# Substitutions in a nanobody against ribosomal protein uL22

The target was large ribosomal subunit protein uL22, or possibly one domain of it: MANGHRSQIKRERNAVKDTRPSAKLSYARVSVQKACFVLDAIRGKSLDEALAIVMYNPRYASSIIEKLLKSAAANAENNNGMDPSKLYVEECYANKGPTMKRVHPRAQGRAYRIEKRMSHITVVLNER

The starting binder was a 123-residue nanobody: EVKLVESGGGLVQPGGSLRLSCAASGGISNFKLSGWYRQTPGKQRDLVADIYFYGLPKYGDSVKGRFTISRDNTKNTVYLQMNSLKPEDTAVYYCARSLRMARSGVPENYDYWGQGTQVTVSS

Backbone model:
């Protein structure tokens, strides 16, 4: 019996490859909101401009995104043969990750929870 | 005008180490790409190593694993740490730097060149 129509569509979708150079960090210890604040500043910028923005920005999210930009740039040159002078941030986003919960003891005899939000951050480069 | 001054060259025995320095003067410090090339008589300049301002290095195949390029932004200086030197490393070493983003490993992309420093590795 032939495969179901739904199964064939899924196989065809899985065969499409995104060949654009990218970098992703899963379970980053930064909230989606904080990550997106920085990502919005670099979307569409040249690699040079994006790196300047994140390297001189004191926010913690900027240090994480700096590492992603450097990794994506290395992938673009080494794997795709691209010219770093033509690279720009074509796409970037953060997805909500799990919330890490911790319990801190208190002198009042009652513990309370601290929630540490996480995100999955992706940066995609291309030549312009 | 920008001026590049190389230092740290000299004579060393095989297996030895040297550290080259390239300082830039003239009030310009926004170099996007900096590197080292070497040349022996009768041959073209070969990439030894270069590095983008954000820290991505590229090395020539014959020096990978032995040489390390680095930058000190506060001194506007680029360094080449050369370890495990071989007689084949004997050459004039040139500092090259660019104010523009450009593809690494292409000598024509560099705006400024030093006068060179001799490195001799002899048993």
């Amino acid at each position: 019996m032939a495969n179901g129509h739904r199964s064939q569509i899924k196989r065809e979708r899985n065969a499409v490859k995104d060949t654009r150079p990218s970098a992703k960090l899963s379970y980053a210890r930064v909230s989606v909101q904080k990550a997106c604040f920085v990502l919005d500043a670099i979307r569409g910028k040249s690699l040079d401009e994006a790196l300047a923005i994140v390297m001189y920005n004191p926010r913690y999210a900027s240090s994480i995104i700096e590492k992603l930009l450097k990794s994506a740039a290395a992938n673009a040159e080494n794997n795709n043969g691209m010219d770093p002078s033509k690279l720009y941030v074509e796409e970037c986003y953060a997805n909500k990750g799990p919330t890490m919960k911790r319990v801190h003891p208190r002198a009042q005899g009652r513990a309370y929870r601290i929630e540490k939000r996480m995100s999955h951050i992706t940066v995609v480069l291309n030549e312009r | 005008e920008v001026k590049l001054v190389e230092s740290g060259g000299g004579l060393v025995q095989p297996g030895g180490s040297l550290r080259l320095s390239c300082a830039a003067s003239g009030g310009i410090s926004n170099f996007k790409l900096s590197g080292w090339y070497r040349q022996t008589p009768g041959k073209q300049r070969d990439l030894v190593a270069d590095i983008y301002f954000y820290g991505l290095p590229k090395y020539g195949d014959s020096v990978k694993g032995r040489f390390t390029i680095s930058r000190d932004n506060t001194k506007n200086t680029v360094y080449l740490q050369m370890n495990s030197l071989k007689p084949e490393d004997t050459a004039v070493y040139y500092c090259a730097r660019s104010l523009r983003m450009a593809r690494s490993g292409v000598p024509e992309n560099y705006d400024y060149w030093g006068q060179g420093t001799q490195v001799t590795v002899s048993s």

The site was mostly helical. On the target, L47, L51, A52, M55, A73, A74 and P84 offered nonpolar surface, while D48, K70, E77, S85 and the loop residue D83 supplied charged and polar groups. Numbering runs sequentially along each chain and follows no antibody scheme.

All structures and outcomes were computed, and none was confirmed by experiment. Each round was built on and compared with the parent, the best design up to that point.

## Round 1: Y54->F, M101->F, R103->S, N109->S

These substitutions appeared highly beneficial to predicted binding. The starting nanobody had no reliable placement on the target, but this variant settled onto the site. In CDR2, F54, now without a hydroxyl, lay against target L51 and K70. In CDR3, F101 covered target L47, D48, P84 and S85, while the small S103 hydrogen-bonded to target D83 and made a backbone hydrogen bond with S85. Binder S109 found no lasting contact.

Phenyl rings plausibly suited these partly nonpolar surfaces, though no substitution could be credited alone. All four were carried forward.

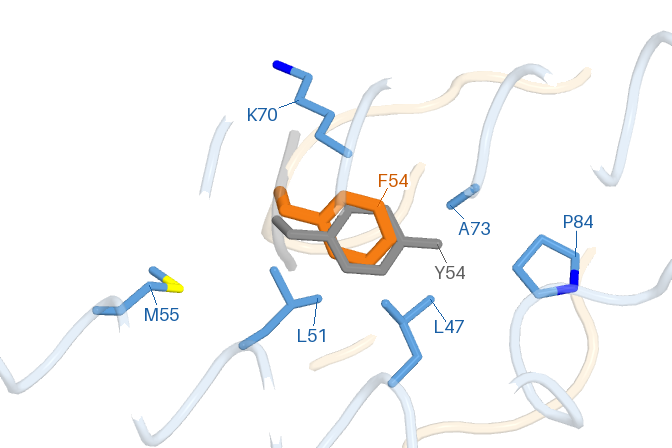
Y54->F is shown near target L47, L51, M55 and K70, with the old side chain gray, the new one orange and target residues blue. These views use one predicted model apiece and draw its polar contacts as dashes; a bond that most other predictions lack is treated as absent in the text.

## Round 2: K32->F, F54->Y, L56->W, S103->T

This set was flagged for a large predicted affinity loss. In the parent, K32 of CDR1 formed a salt bridge with target D48, and L56 of CDR2 rested on target A73, A74 and P84. Phenylalanine removed the charge, and tryptophan may have crowded the helix face. The variant could not be placed reliably, leaving no new contacts to check these ideas against. The parent was kept.

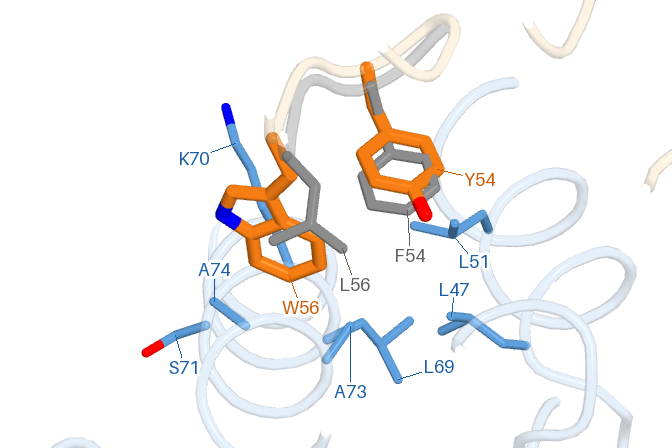
F54->Y and L56->W are overlaid on the parent's pose near target L51, K70, A73 and A74.

## Round 3: K32->N, L56->F, A102->N, S103->Y

Against the parent, this variant's predicted affinity was far lower, and it was dropped without a clear binding mode. Neutral N32 could not reproduce the salt bridge to target D48, and tyrosine was perhaps too long to meet target D83 as serine had. Binder A102, in CDR3, had only grazed target S85.

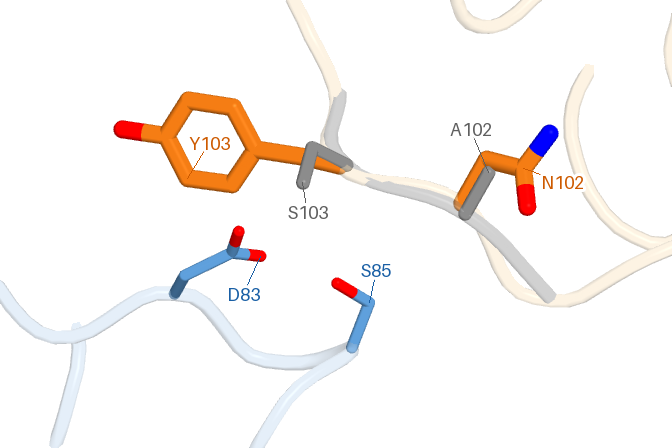
S103->Y and A102->N are overlaid on the parent's pose beside target D83 and S85.

## Round 4: F53->L, S103->H

The pair appeared strongly detrimental to modelled binding. The parent's F53, in CDR2, lay on target L51 and M55, whereas the variant's position was uncertain. Leucine kept the hydrophobic character but lacked the broad ring, and histidine may have disrupted the hydrogen bond to target D83. Neither was retained.

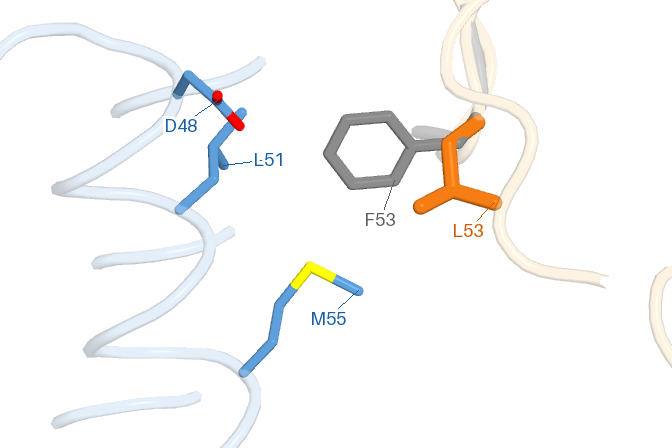
F53->L is superimposed on the parent's pose near target D48, L51 and M55.

## Round 5: Y52->F, L56->Q, K58->N, F101->Y

The prediction flagged a steep affinity loss here, and the parent stayed. In CDR2, Y52 had leaned on target P84 and K58 had brushed target E77. No dependable arrangement remained. One possible cause was that Q56 and Y101 brought polar groups to positions where nonpolar side chains had packed.

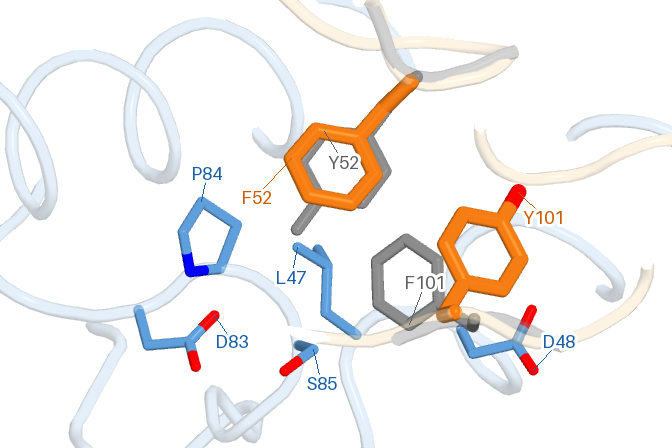
F101->Y and Y52->F are overlaid on the parent's pose near target L47, D48, P84 and S85.

## Round 6: Y52->S, F53->V, L56->K, K58->Y

Computed affinity was far below the parent's, and the variant was discarded with its placement unresolved. The substitutions removed the CDR2 rings that had met target P84, L51 and M55, and put a charge where leucine had covered target A73 and A74. Lost hydrophobic packing was a reasonable inference.

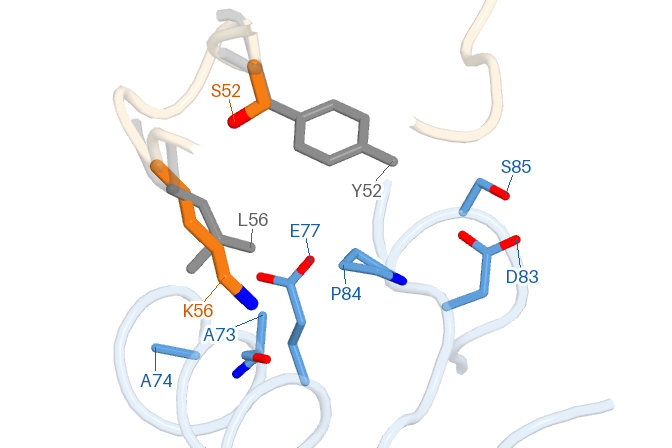
L56->K and Y52->S are superimposed on the parent's pose near target A73, A74, E77 and P84.

## Round 7: F101->L, S103->R

These substitutions appeared very harmful to predicted binding and were not kept. Leucine offered less surface to the patch around target P84, and the return of arginine removed the hydroxyl that had bonded to target D83. No convincing complex emerged, so a positive charge near that aspartate was evidently not enough in this pairing.

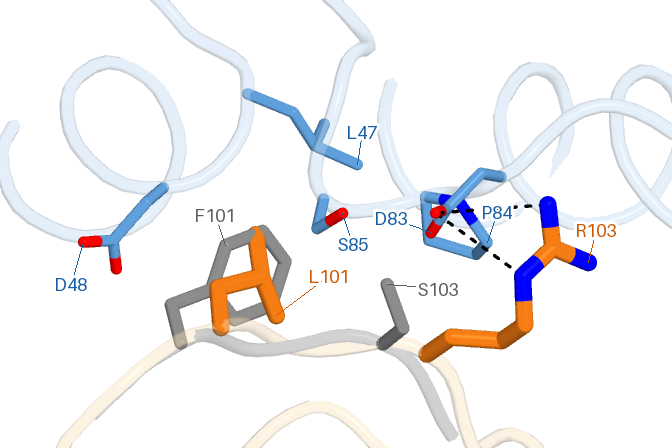
F101->L and S103->R are shown with target L47, D48, D83, P84 and S85.

## Round 8: Y52->N, F54->Y

This pair drew a flag for a large expected drop in affinity, and the parent stood. Asparagine gave up the ring that had touched target P84, while tyrosine added a hydroxyl to the ring beside target L51 and K70. Burying an unpaired hydroxyl is costly, but without a trustworthy placement either change could have been responsible.

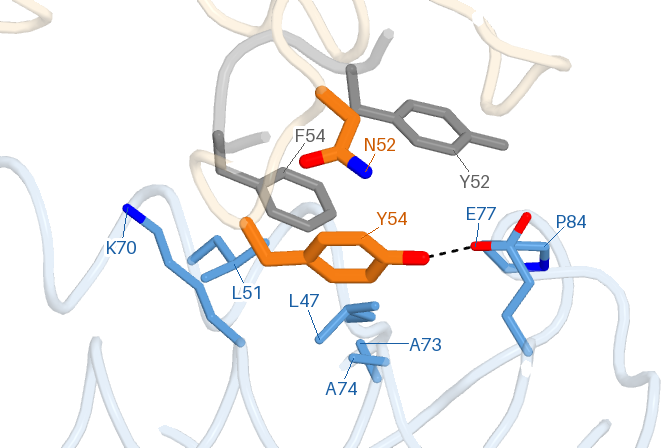
F54->Y and Y52->N are shown with target L47, L51, K70 and P84.

## Round 9: Y52->P, F54->Y, A102->K, S103->G

Relative to the parent, modelled affinity was much lower, and the set was rejected. Proline removed the aromatic contact with target P84 and may have distorted CDR2, while glycine had no side chain to offer target D83. The variant's geometry was too uncertain to separate these effects.

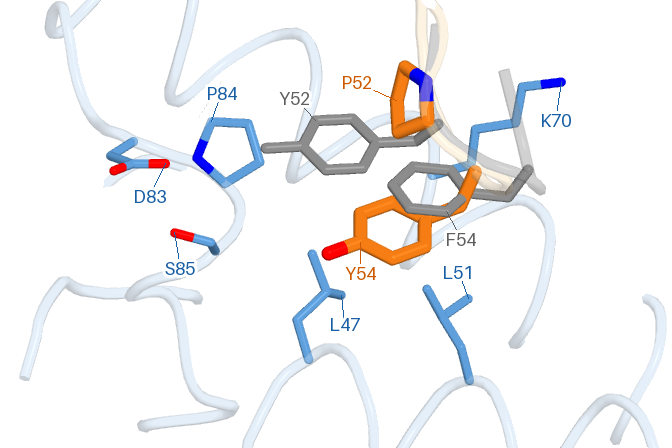
F54->Y and Y52->P are overlaid on the parent's pose near target L51, K70 and P84.

## Round 10: F53->H, G55->L, L56->W, S103->Y

The combination appeared severely detrimental to computed binding and was set aside. Histidine made the ring facing target L51 and M55 more polar, and the other substitutions added bulk. Binder G55 had held no stable contact, although glycine can permit turns that leucine strains. The nanobody no longer had a well-defined position.

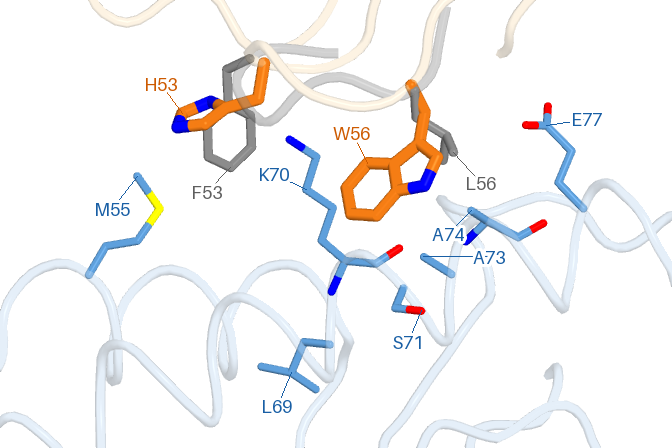
L56->W and F53->H are superimposed on the parent's pose near target M55, K70, A73 and A74.

## Round 11: F54->E, A102->Q

A large predicted affinity loss was flagged for this pair, leaving the parent in place. Glutamate might in principle have paired with target K70, but no credible complex formed. Trading the ring on target L51 for a carboxylate probably cost packing, though a contribution from Q102 could not be excluded.

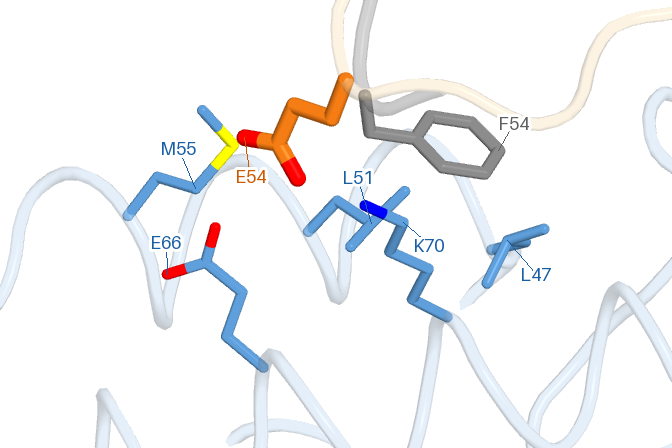
F54->E is overlaid on the parent's pose near target L47, L51, E66 and K70.

## Round 12: K58->H, A102->G

This variant's expected affinity fell far short of the parent's, and it was dropped. Binder K58 and A102 had only skimmed target E77 and S85, respectively, yet replacing them left the binding mode undefined. Those light contacts did not explain so large an effect.

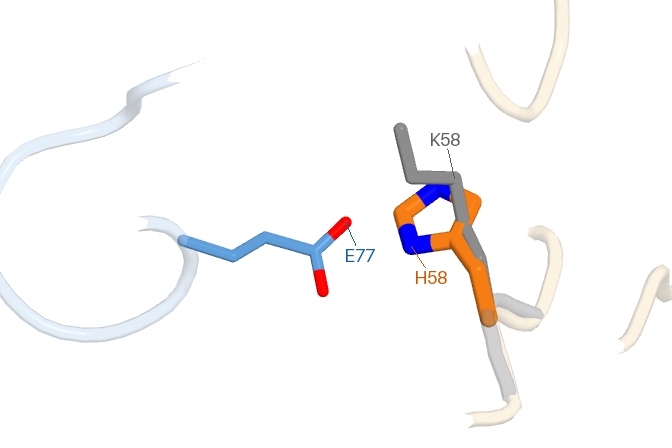
K58->H is superimposed on the parent's pose beside target E77.

## Round 13: Y52->R, L56->F

Together these appeared highly unfavorable for predicted binding, and neither was adopted. Arginine put a flexible, charged chain where a ring had met target P84, and phenylalanine may have fitted target A73 and A74 less well than leucine. No reliable new contacts could be read.

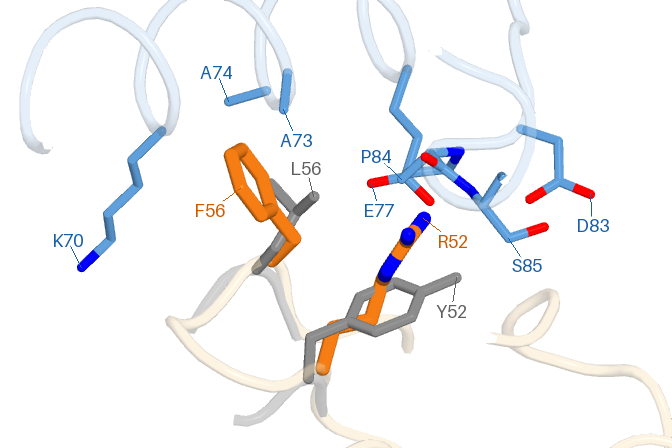
L56->F and Y52->R are overlaid on the parent's pose near target A73, A74, E77 and P84.

## Round 14: F53->W, L99->E

This pair was flagged for a predicted affinity gain. Binder W53 kept the packing on target L51 and M55, extended it to A52 and hydrogen-bonded to D48. Target L47 meanwhile exchanged its contact with binder F101 for one with F54.

An indole combines a broad face with an NH donor, which plausibly suited a hydrophobic patch edged by aspartate. Position 99 in CDR3 made no persistent contact before or after, so W53 was the likelier contributor, though it was not tested alone. Both substitutions entered the parent.

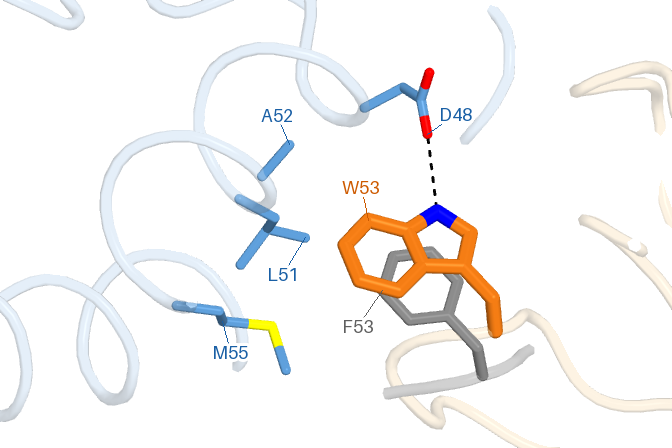
F53->W is shown with target D48, L51, A52 and M55.

## Round 15: S104->R, V106->K

Compared with the updated parent, predicted affinity was higher. In CDR3, S104 had scarcely reached target E77, whereas the longer, positive R104 formed a salt bridge with it. Neither valine nor lysine at binder position 106 engaged the target consistently. Elsewhere, binder F54 picked up target M55, and binder L56 lost target P84.

The new charge pair was a plausible explanation, although K106 might have helped indirectly. Both were carried forward.

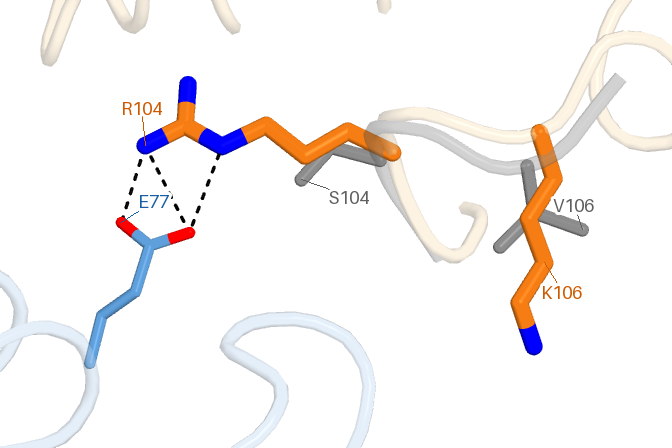
S104->R and V106->K are shown with target E77.

## Round 16: W53->F, F54->Y

These reversions appeared detrimental to modelled binding and were not kept. Binder F53 still lay on target L51 and M55 but lost A52 and the hydrogen bond to D48. Binder Y54 retained target L47, L51 and K70 but lost M55 and the backbone hydrogen bond that F54 had by then made with K70. Tyrosine could therefore be accommodated in this background, but the two rings together engaged less of the site.

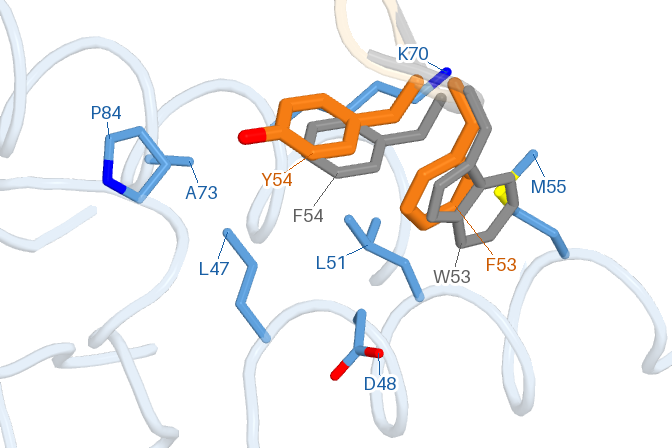
F54->Y and W53->F are shown with target L47, D48, L51, M55 and K70.

## Round 17: F101->H, A102->H

The flag on this pair was a large computed affinity loss, and the parent was retained. Binder H101 hydrogen-bonded to target D48 and still touched S85, but gave up packing on D48 and P84. Binder H102 grazed target D83 instead of S85.

Binder Y52 gained a hydrogen bond to target E77, and W53 gained packing on target D48, while binder K32 and F54 lost packing on target D48 and M55, respectively. The added hydrogen bonds apparently did not repay the lost packing.

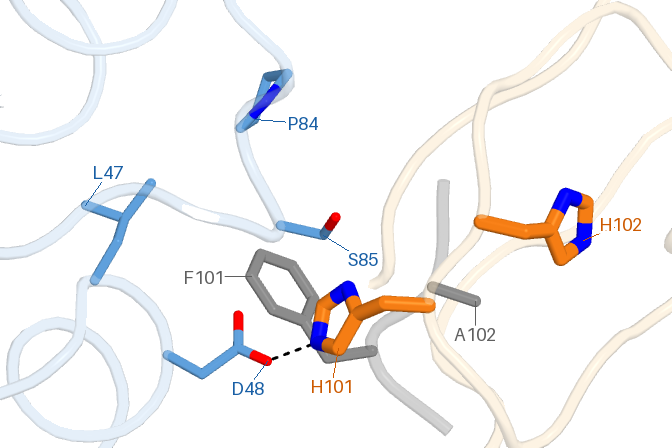
F101->H and A102->H are shown with target L47, D48, P84 and S85.

## The final design and what the target favors

The best design came from round 15 and was predicted to bind far better than the start: EVKLVESGGGLVQPGGSLRLSCAASGGISNFKLSGWYRQTPGKQRDLVADIYWFGLPKYGDSVKGRFTISRDNTKNTVYLQMNSLKPEDTAVYYCARSERFASRGKPESYDYWGQGTQVTVSS

It carried F53->W, Y54->F, L99->E, M101->F, R103->S, S104->R, V106->K and N109->S, and its interface was modelled with confidence.

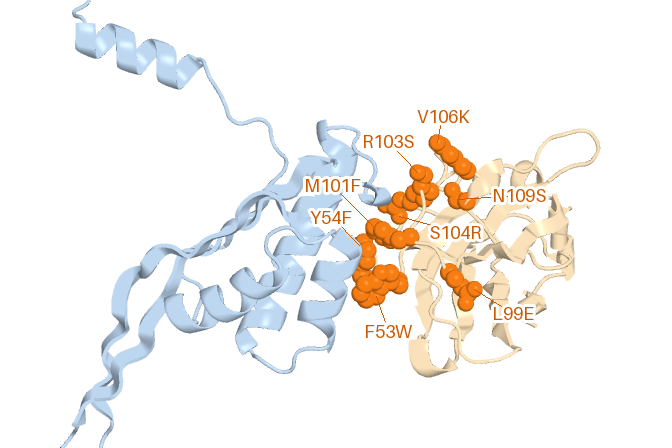
The final complex is shown with the target pale blue, the binder pale orange and side chains that differ from the start as orange spheres.

The predictions favored a hydrophobic center built mainly from CDR2. Binder W53 covered target L51, A52 and M55 while bonding to D48, and binder F54 lay against target L47, L51, M55 and K70. Binder L56 fitted target A73 and A74, and the rings of binder Y52 and F101 met target P84.

Around that center, they favored partners for the target's acids: salt bridges from binder K32 to target D48 and from binder K58 and R104 to target E77, plus a small hydrogen-bonding serine at 103 for target D83.

They disfavored variants with smaller or more polar side chains at binder positions 53, 54 and 101, bulky or polar ones at 56, or replacements for K32, Y52, K58, A102 or S103. Because substitutions always came in groups, these were preferences inferred from combinations: preserve the aromatic packing, and add polar contacts where they do not displace it.